A binder for this site on the DUF1642 domain-containing protein has to handle two kinds of chemistry at once. Aromatic rings and a leucine lie among acidic and amide side chains, so covering the nonpolar surface also means finding partners for polar groups that would otherwise face water.

Target sequence: MNINEVLYLPVKREGLNIGPDKFFCKRRYRTLDGDEVASSFKAKTKEELLDQQKPEIPRFVANWIEDQKQSFDDSSAIDMYENLTLDNHGGYYHDVWLWAIDHHNDFVFAWTYGYTVKKEKKYKVRDKRLSPNQNYLNFDKNSECWFFNGIGTLSLNASHTRKALEESGFNVFDDDNYEVIEVTE

Starting minibinder, 91 residues: SSFLSPEDRPIGAEFVRRLNEIIKKYGDKDPWDSDVNERLRADLFELVRKFLELEGLRQVIEEAHKQTPPEHQAIVRLAANAMLELKRQQQ

Structure prediction before any mutation:
């Protein structure tokens, strides 16, 4: 069953039917139409369903929401969308605005009800042909250059997204000379 | 202003006074008009840049937001955006 086949039936709980076996009981529910439904499983509240439907948003959008909530927690999502739109030529939040114009409902729900953060998979890339202390792909943020080295210098990043690796021109995912190691955090 | 030191309180008050002058200057103009928007954001950037070293500037802006009528609060939020951008540029 995929998510598009899920149906929902609003009920209120009216009691518990306990059978002759202490391990066999069912909750009594009443539908809006007046029908009784018995189930061994607990119905979810509206609040529990809303928590499960929190939008998954990019980290940079979440960071913006967290920054703005420090000052404007009481502002509506519409006020904050206006803020993004009026400031879209200002530069710093342009990426948040570009995301928000394509994700109106997610933006409103994330501001109002909360969100989860999309964790982007990251990878370390090892060239099997190089010496063990110099065989990981790094990106130097200051020089904006890719090169092979060890792991863990101050300005070097050895963990990369698939998008960053594809944009770099390294076809490491299909090349047997490289070992691609998914980073677990 | 209790979040400011005694010596910083007059500086915070001067920021609010100048912010209110910007609100008065633009409060009856359409911020969606591109010429108005550009001038408004430029004036806010210039104001915030002059006060960027004030410890507690965020809190001054937050308090100004609370004290500003709803129809003008968008201008105060744009001032907060200018502060965040200018602080990021310092990093």
């Amino acid at each position: 069953m995929n998510i598009n086949e899920v149906l929902y039936l609003p009920v209120k709980r009216e009691g518990l039917n306990i059978g002759p076996d202490k391990f066999f009981c069912k909750r009594r529910y009443r539908t809006l139409d007046g029908d009784e439904v018995a189930s061994s499983f607990k119905a979810k509240t509206k609040e529990e369903l809303l928590d499960q439907q929190k939008p998954e948003i990019p980290r940079f959008v979440a960071n913006w929401i967290e920054d703005q909530k420090q000052s404007f927690d009481d502002s509506s999502a519409i006020d904050m969308y206006e803020n993004l739109t009026l400031d879209n030529h200002g530069g710093y939040y342009h990426d948040v605005w570009l995301w928000a114009i394509d994700h109106h409902n997610d933006f409103v729900f994330a501001w109002t009800y909360g969100y989860t953060v999309k964790k982007e998979k990251k990878y370390k890339v090892r060239d099997k042909r190089l010496s063990p202390n110099q065989n990981y792909l790094n990106f130097d943020k200051n020089s904006e250059c890719w090169f092979f080295n060890g792991i863990g210098t101050l300005s070097l990043n050895a963990s990369h997204t698939r998008k960053a690796l594809e944009e770099s021109g390294f076809n490491v995912f299909d090349d047997d000379n490289y070992e691609v190691i998914e980073v677990t955090e | 202003s209790s979040f400011l030191s005694p010596e910083d309180r007059p500086i915070g008050a001067e920021f609010v006074r100048r912010l209110n002058e910007i609100i008065k200057k633009y409060g009856d103009k359409d911020p969606w008009d591109s010429d108005v928007n550009e001038r408004l954001r430029a004036d806010l950037f210039e104001l915030v840049r002059k006060f960027l070293e004030l410890e507690g500037l965020r809190q001054v802006i937050e308090e100004a937001h609370k004290q500003t009528p709803p129809e003008h609060q968008a201008i105060v939020r744009l001032a907060a955006n200018a502060m965040l951008e200018l602080k990021r540029q310092q990093q």

All structures are computed, and each change in binding reflects how a prediction model rates that variant's interface, with nothing measured. Every variant is built on and compared with the incumbent, the best design so far, and its edits carry forward only if it takes that place.

Once R58H/H65W is introduced, the predicted interaction with the target weakens sharply. In the starting design, Arg58 on binder helix 3 hydrogen-bonds to target Ser71, and binder His65 rests against target Phe72. The variant cannot be placed reliably on the target. Shorter reach at 58 or a bulkier ring at 65 could be responsible, but the pair does not separate them.

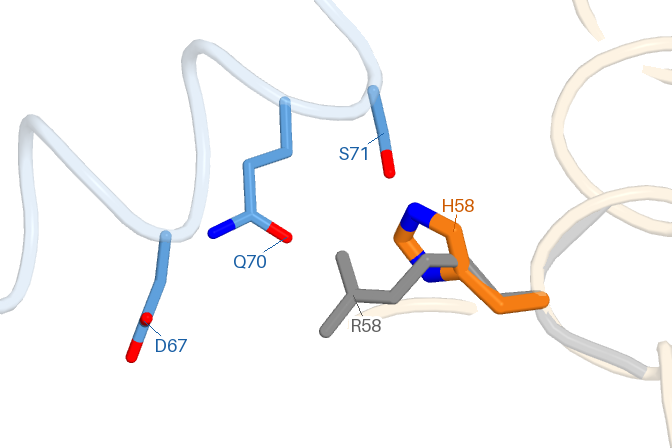
R58H overlaid on the earlier pose near target Asp67, Gln70 and Ser71, with the old side chain gray, the new one orange and target residues blue. Here and below, any dashes link polar atoms that lie close in one sampled model; only those that persist from model to model count as bonds in the text.

On the model's reading, R58Q/L78H is a large loss for binding. Besides changing Arg58, it replaces Leu78 on binder helix 4, which lies against target Leu86 and Asp87. A polar imidazole is plausibly a poor substitute beside a leucine, though there is no dependable complex to confirm this.

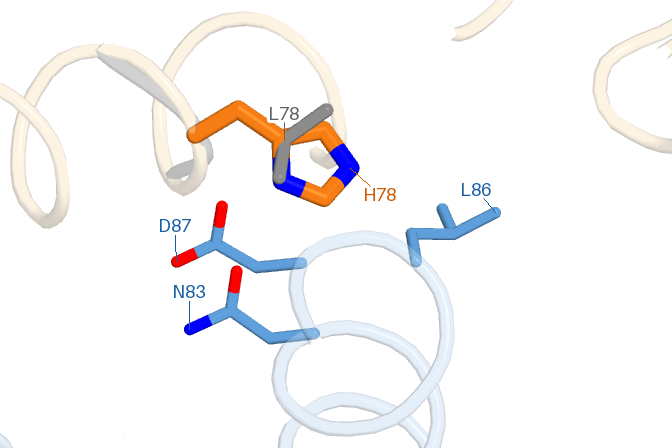
L78H overlaid on the earlier pose, with target Asn83, Leu86 and Asp87.

Compared with the incumbent, the binder carrying R77M shows a large loss of predicted affinity. Arg77 on binder helix 4 contacts target Phe72, Asp79 and Met80 and forms a salt bridge with Glu82. Methionine keeps a long, flexible chain but yields no trustworthy pose, suggesting that this acidic patch needs the charged tip.

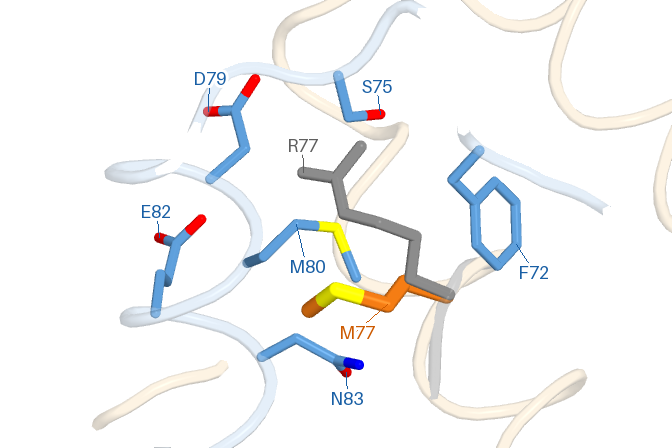
R77M overlaid on the earlier pose, with target Phe72, Asp79, Met80 and Glu82.

The P31L substitution greatly enhances predicted affinity, and this variant becomes the incumbent. The binder loop residue touches target Leu86 both before and after. Elsewhere, binder Arg41 and Arg58 gain salt bridges to target Asp87 and Asp67, respectively, while binder Asn81 and Glu85 lose contact with target Tyr93 and Tyr92. Releasing proline's backbone constraint may let the binder settle differently, but the local contact alone does not explain the gain.

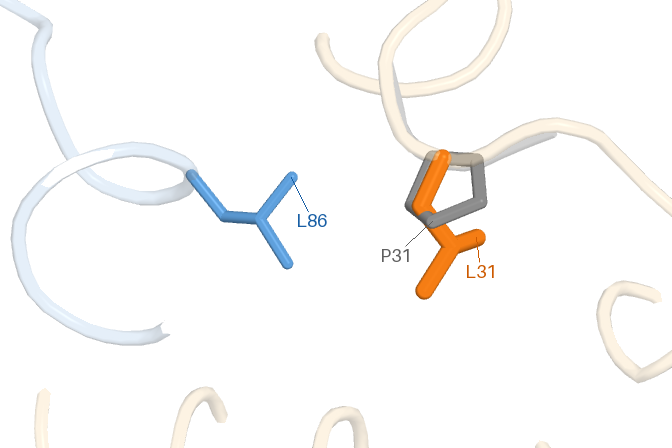
P31L beside target Leu86.

For W32I/A74Y, the model expects binding to fall steeply. The binder's loop residue Trp32 covers target Glu82, Thr85 and Leu86, while Ala74 on its helix 4 only grazes Glu82 and Leu86. No reliable pose emerges. Removing a broad ring and adding another nearby may spoil the fit, though neither edit is tested alone.

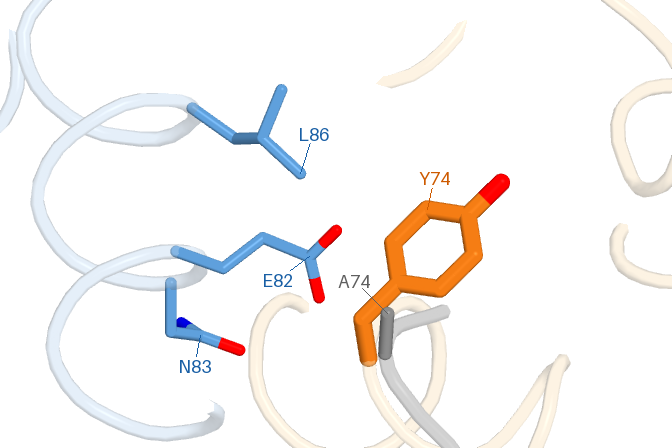
A74Y with target Glu82, Asn83 and Leu86.

Modelled binding for E62D/A74K comes out far below the incumbent's. Binder Asp62 keeps glutamate's hydrogen bond and packing with target Ser71, and binder Lys74 now meets target Leu86 and forms a salt bridge with Glu82. Binder Leu31 loses its contact with that leucine, while binder Asn81 regains target Tyr93. These contacts do not readily explain the drop, and they show that an added salt bridge need not mean a better design.

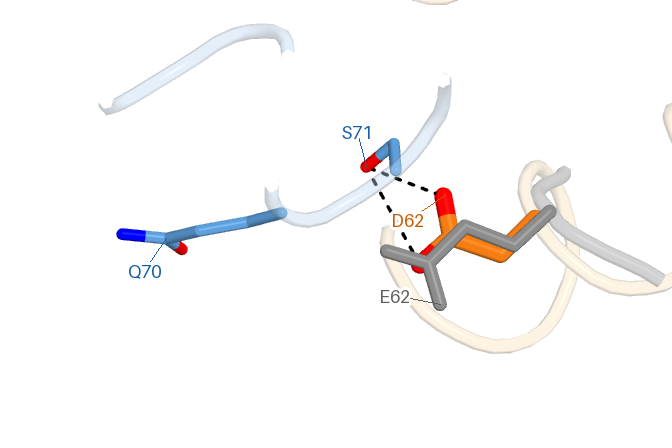
E62D with target Gln70 and Ser71.

With R88K in place, the predicted interaction persists essentially unaltered, and the incumbent stays. Either residue at this position on binder helix 4 leans against target Tyr92. A long cationic side chain appears to serve here with or without a guanidinium group.

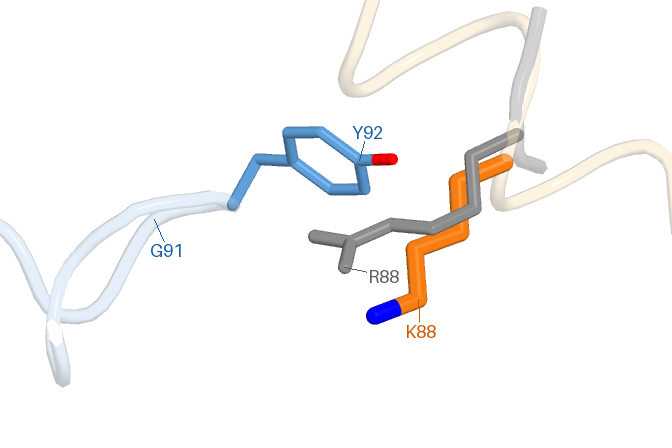
R88K with target Gly91 and Tyr92.

As modelled, R77F/A80G is a heavy loss for binding. Phenylalanine cannot reproduce the salt bridge from binder Arg77 to target Glu82, and glycine removes the methyl group that binder Ala80 sets against target Phe72. The variant has no credible pose. Given R77M, losing the arginine could be enough to account for this.

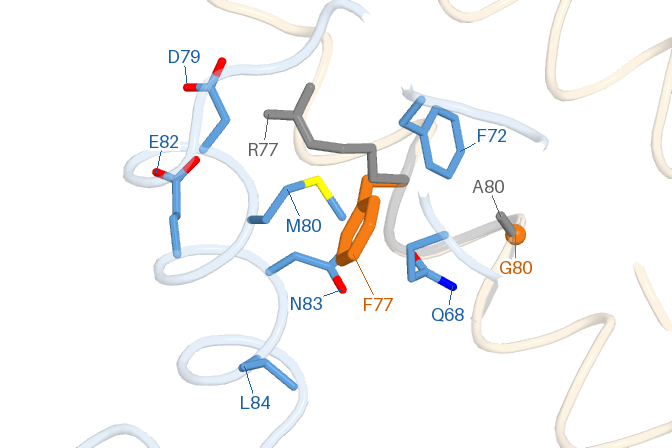
R77F/A80G overlaid on the earlier pose, with target Phe72, Asp79, Met80 and Glu82.

Relative to the incumbent, the N81Q binder shows a large drop in computed affinity. Asn81 on binder helix 4 hydrogen-bonds to target Asn83 and Asp87, whereas glutamine makes neither bond and lies against target Tyr93. Binder Ala74 and Arg77 pick up bonds to target Asn83, and binder Arg58 loses its salt bridge. One extra methylene seems to carry the amide out of register with its partners.

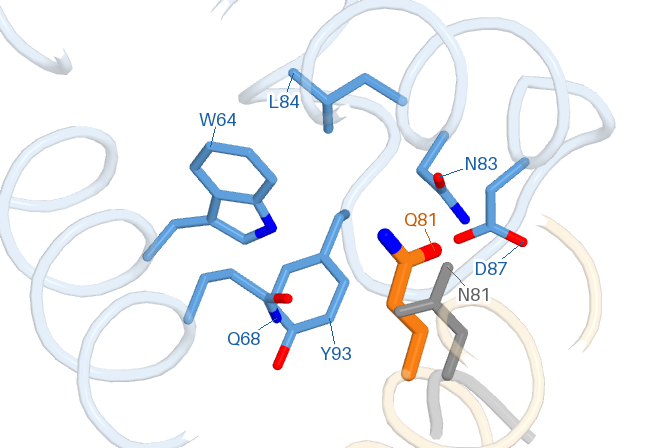
N81Q with target Gln68, Asn83, Asp87 and Tyr93.

The R41P substitution severely reduces predicted affinity. Arg41 on binder helix 2 pairs with target Asp87 and touches His89, and the proline variant cannot be positioned with confidence. Proline removes both the charge and a backbone NH, so the damage could come from the lost salt bridge, a distorted helix or both.

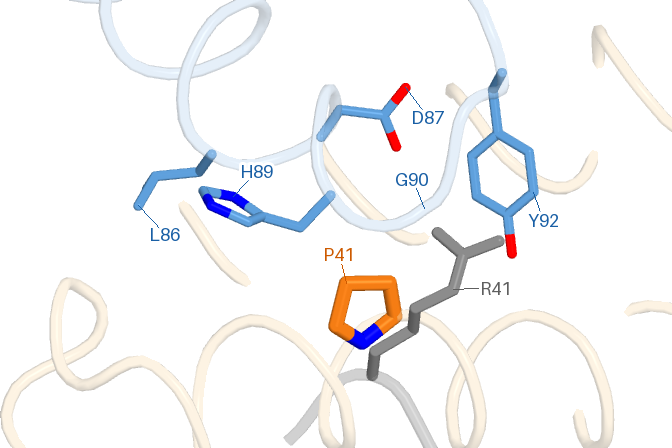
R41P with target Leu86, Asp87, His89 and Tyr92.

For L31I, the model expects binding to fall. Isoleucine still contacts target Leu86, and binder Asn81 and Glu85 regain the contacts with target Tyr93 and Tyr92 seen in the starting design. Branching next to the backbone may, like proline, restrict the loop in a way that leucine does not.

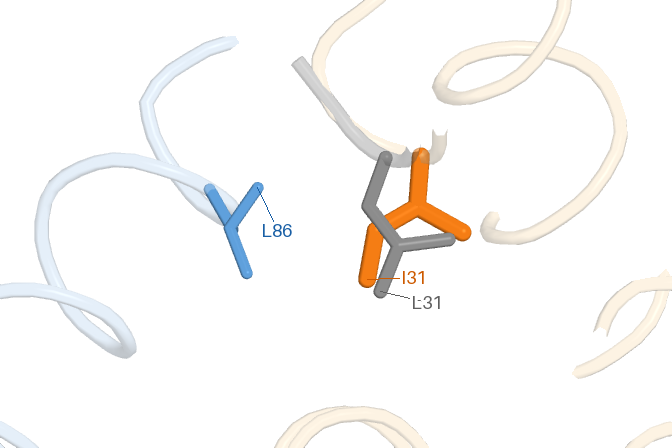
L31I beside target Leu86.

Predicted binding for R41K/R58T is roughly at parity with the incumbent, which is retained. Binder Lys41 trades the salt bridge for hydrogen bonds to the backbone of target Leu86, Asp87 and His89. Binder Thr58 gives up target Asp67 but touches Gln70 and makes a backbone hydrogen bond with Ser71. Binder Phe45 and Ile61 gain contacts with target aromatic rings, while binder Leu31, Glu62 and Leu78 each lose an interaction. Arg58 is thus replaceable in this setting, which casts suspicion on H65W and L78H in the earlier pairs.

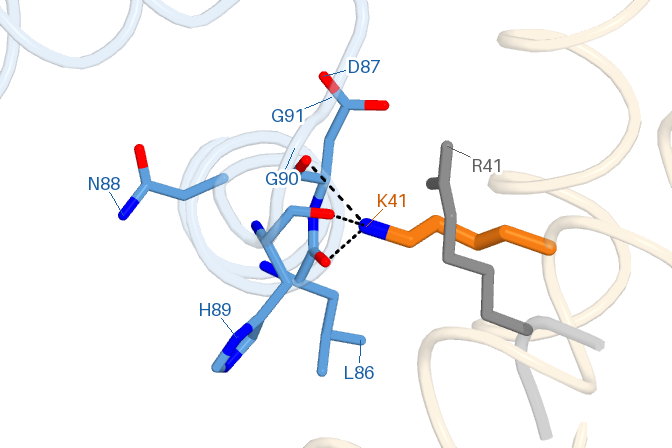
R41K with target Leu86, Asp87, Asn88 and His89.

Once E62R is introduced, the modelled interaction remains about as strong, and the edit is not kept. This residue on binder helix 3 still sits against target Ser71, but its hydrogen bond moves to the backbone of Gln70. Tolerance of a charge reversal suggests that glutamate's negative charge is not needed here.

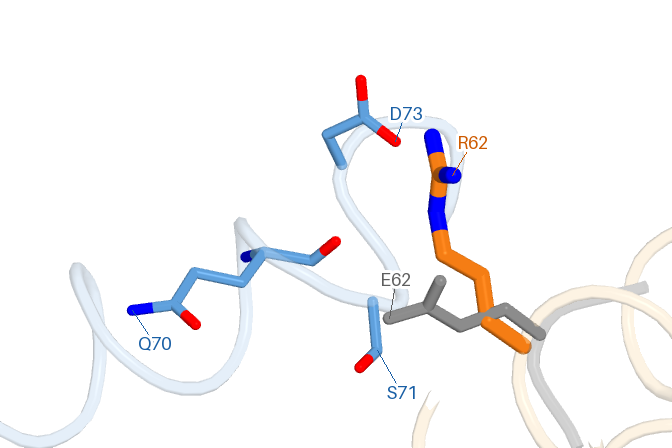
E62R with target Gln70, Ser71 and Asp73.

By the model's account, E62K/A80G is a gain for binding, and it becomes the incumbent. Binder Lys62 loses the hydrogen bond to target Ser71 but stays against it and forms a salt bridge with Asp73. Binder Gly80 scarcely reaches target Phe72, which binder Ile61 now contacts, and binder Arg58 exchanges its salt bridge for a hydrogen bond and packing with target Gln70. The new charge pair is a plausible cause, although room freed around the phenylalanine could matter too, and neither edit is isolated.

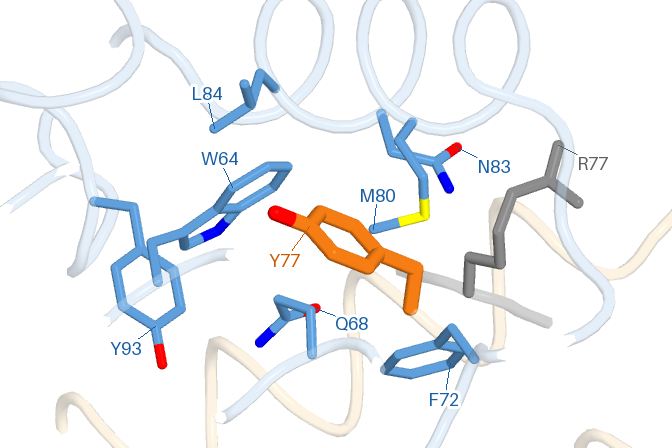
R77Y with target Gln68, Phe72, Met80, Asn83 and Tyr93.

Before E62K/A80G in the order of testing come R77Y and N37D, each made on and compared with the P31L design. The binder carrying R77Y is predicted to lose much of its affinity and has no reliable pose. Tyrosine offers a ring and a hydroxyl but no positive charge for target Glu82, which fits the other replacements of binder Arg77.

The N37D substitution also greatly reduces predicted affinity. Asn37 on binder helix 2 hydrogen-bonds to target His89 and the backbone of Leu86, and aspartate keeps only the histidine bond. A carboxylate cannot donate to a backbone carbonyl, and its charge may be unwelcome near target Asp87.

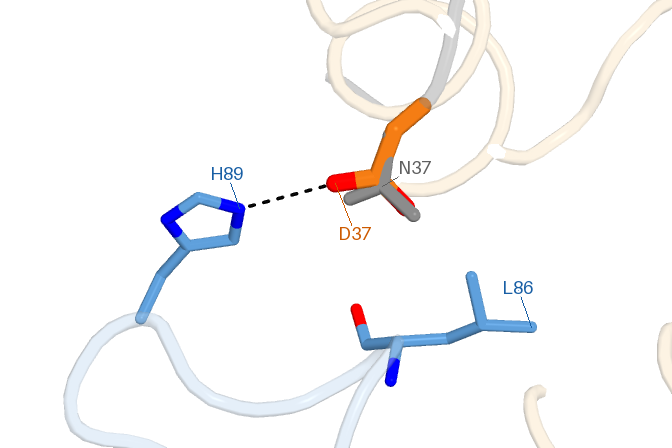
N37D with target Leu86 and His89.

From here the incumbent is the design carrying P31L together with E62K/A80G.

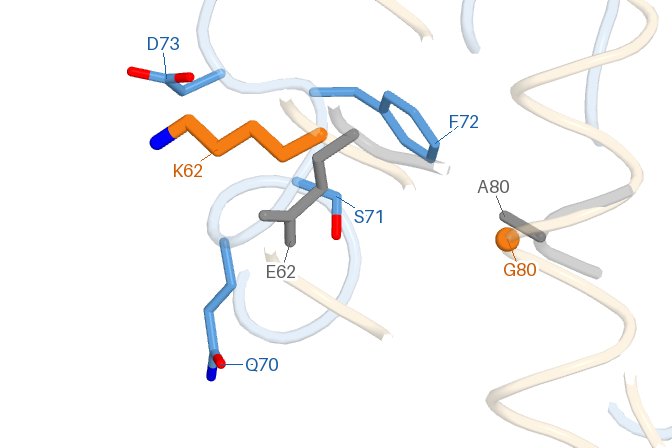
E62K/A80G with target Gln70, Ser71, Phe72 and Asp73.

For R77S/L84V, the model expects binding to fall sharply. In the incumbent, binder Arg77 lies against target Phe72 and forms salt bridges with both Asp79 and Glu82, while Leu84 on binder helix 4 touches target Asp67 and Tyr93. Both replacements are shorter, and the complex cannot be modelled confidently. The missing arginine is a likely cause, leaving valine's effect unknown.

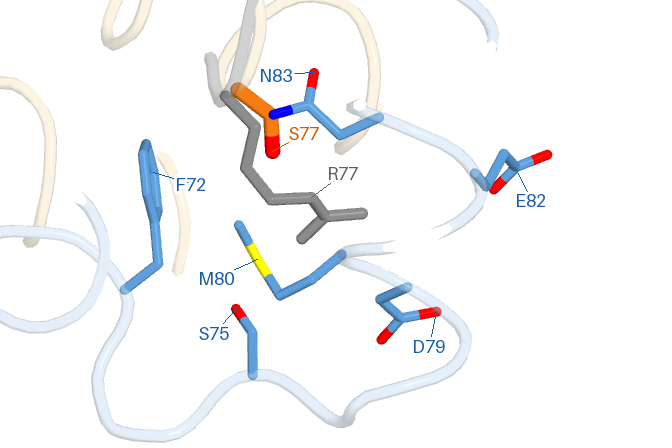
R77S with target Phe72, Asp79, Glu82 and Asn83.

Computed binding for K66R/E85Y comes out about level with the incumbent, which stays. Binder position 66 only brushes target Asp74 as either lysine or arginine, and binder Tyr85 rests on target Tyr92 as glutamate does. Binder Arg41 adds packing against target Asp87. The extra ring appears to offer no net advantage in this pair.

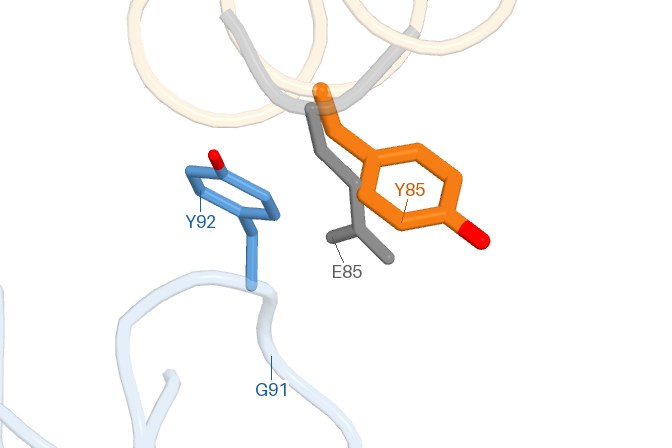
E85Y with target Gly91 and Tyr92.

The best design overall carries P31L/E62K/A80G, has a confidently modelled interface and is predicted to bind far better than the start.

Final sequence: SSFLSPEDRPIGAEFVRRLNEIIKKYGDKDLWDSDVNERLRADLFELVRKFLELEGLRQVIKEAHKQTPPEHQAIVRLAGNAMLELKRQQQ

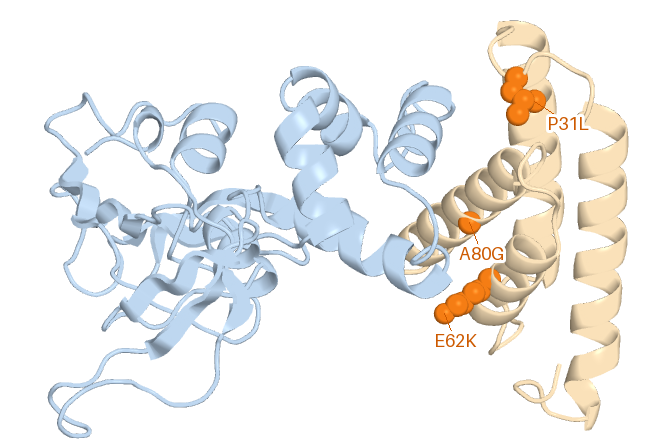
The final complex, with the target pale blue, the binder pale orange and side chains that differ from the start as orange spheres.

The predictions favor a binder that meets this target's acids with positive charge: Arg77 for target Asp79 and Glu82, Arg41 for target Asp87, and Lys62, tested alongside Gly80, for target Asp73. They also favor short amides, with binder Asn37 bonding to the backbone of target Leu86 and binder Asn81 to target Gln68, Asn83 and Asp87. Around these, binder Trp32 and Leu78 cover target Leu86, binder Ile61 and His65 cover target Phe72, and binder Leu84 meets target Tyr93. Leucine is preferred over proline or isoleucine at binder position 31, although it makes no clear contact in the final model.

Binder positions 58, 66, 85 and 88 tolerate some change, and lysine can serve at 41 alongside Thr58. The predictions disfavor uncharged residues at 77, proline at 41, aspartate at 37 and glutamine at 81. Edits at binder positions 32, 65, 74, 78 and 84, along with aspartate at 62, call for caution, though their predicted losses come only from paired edits.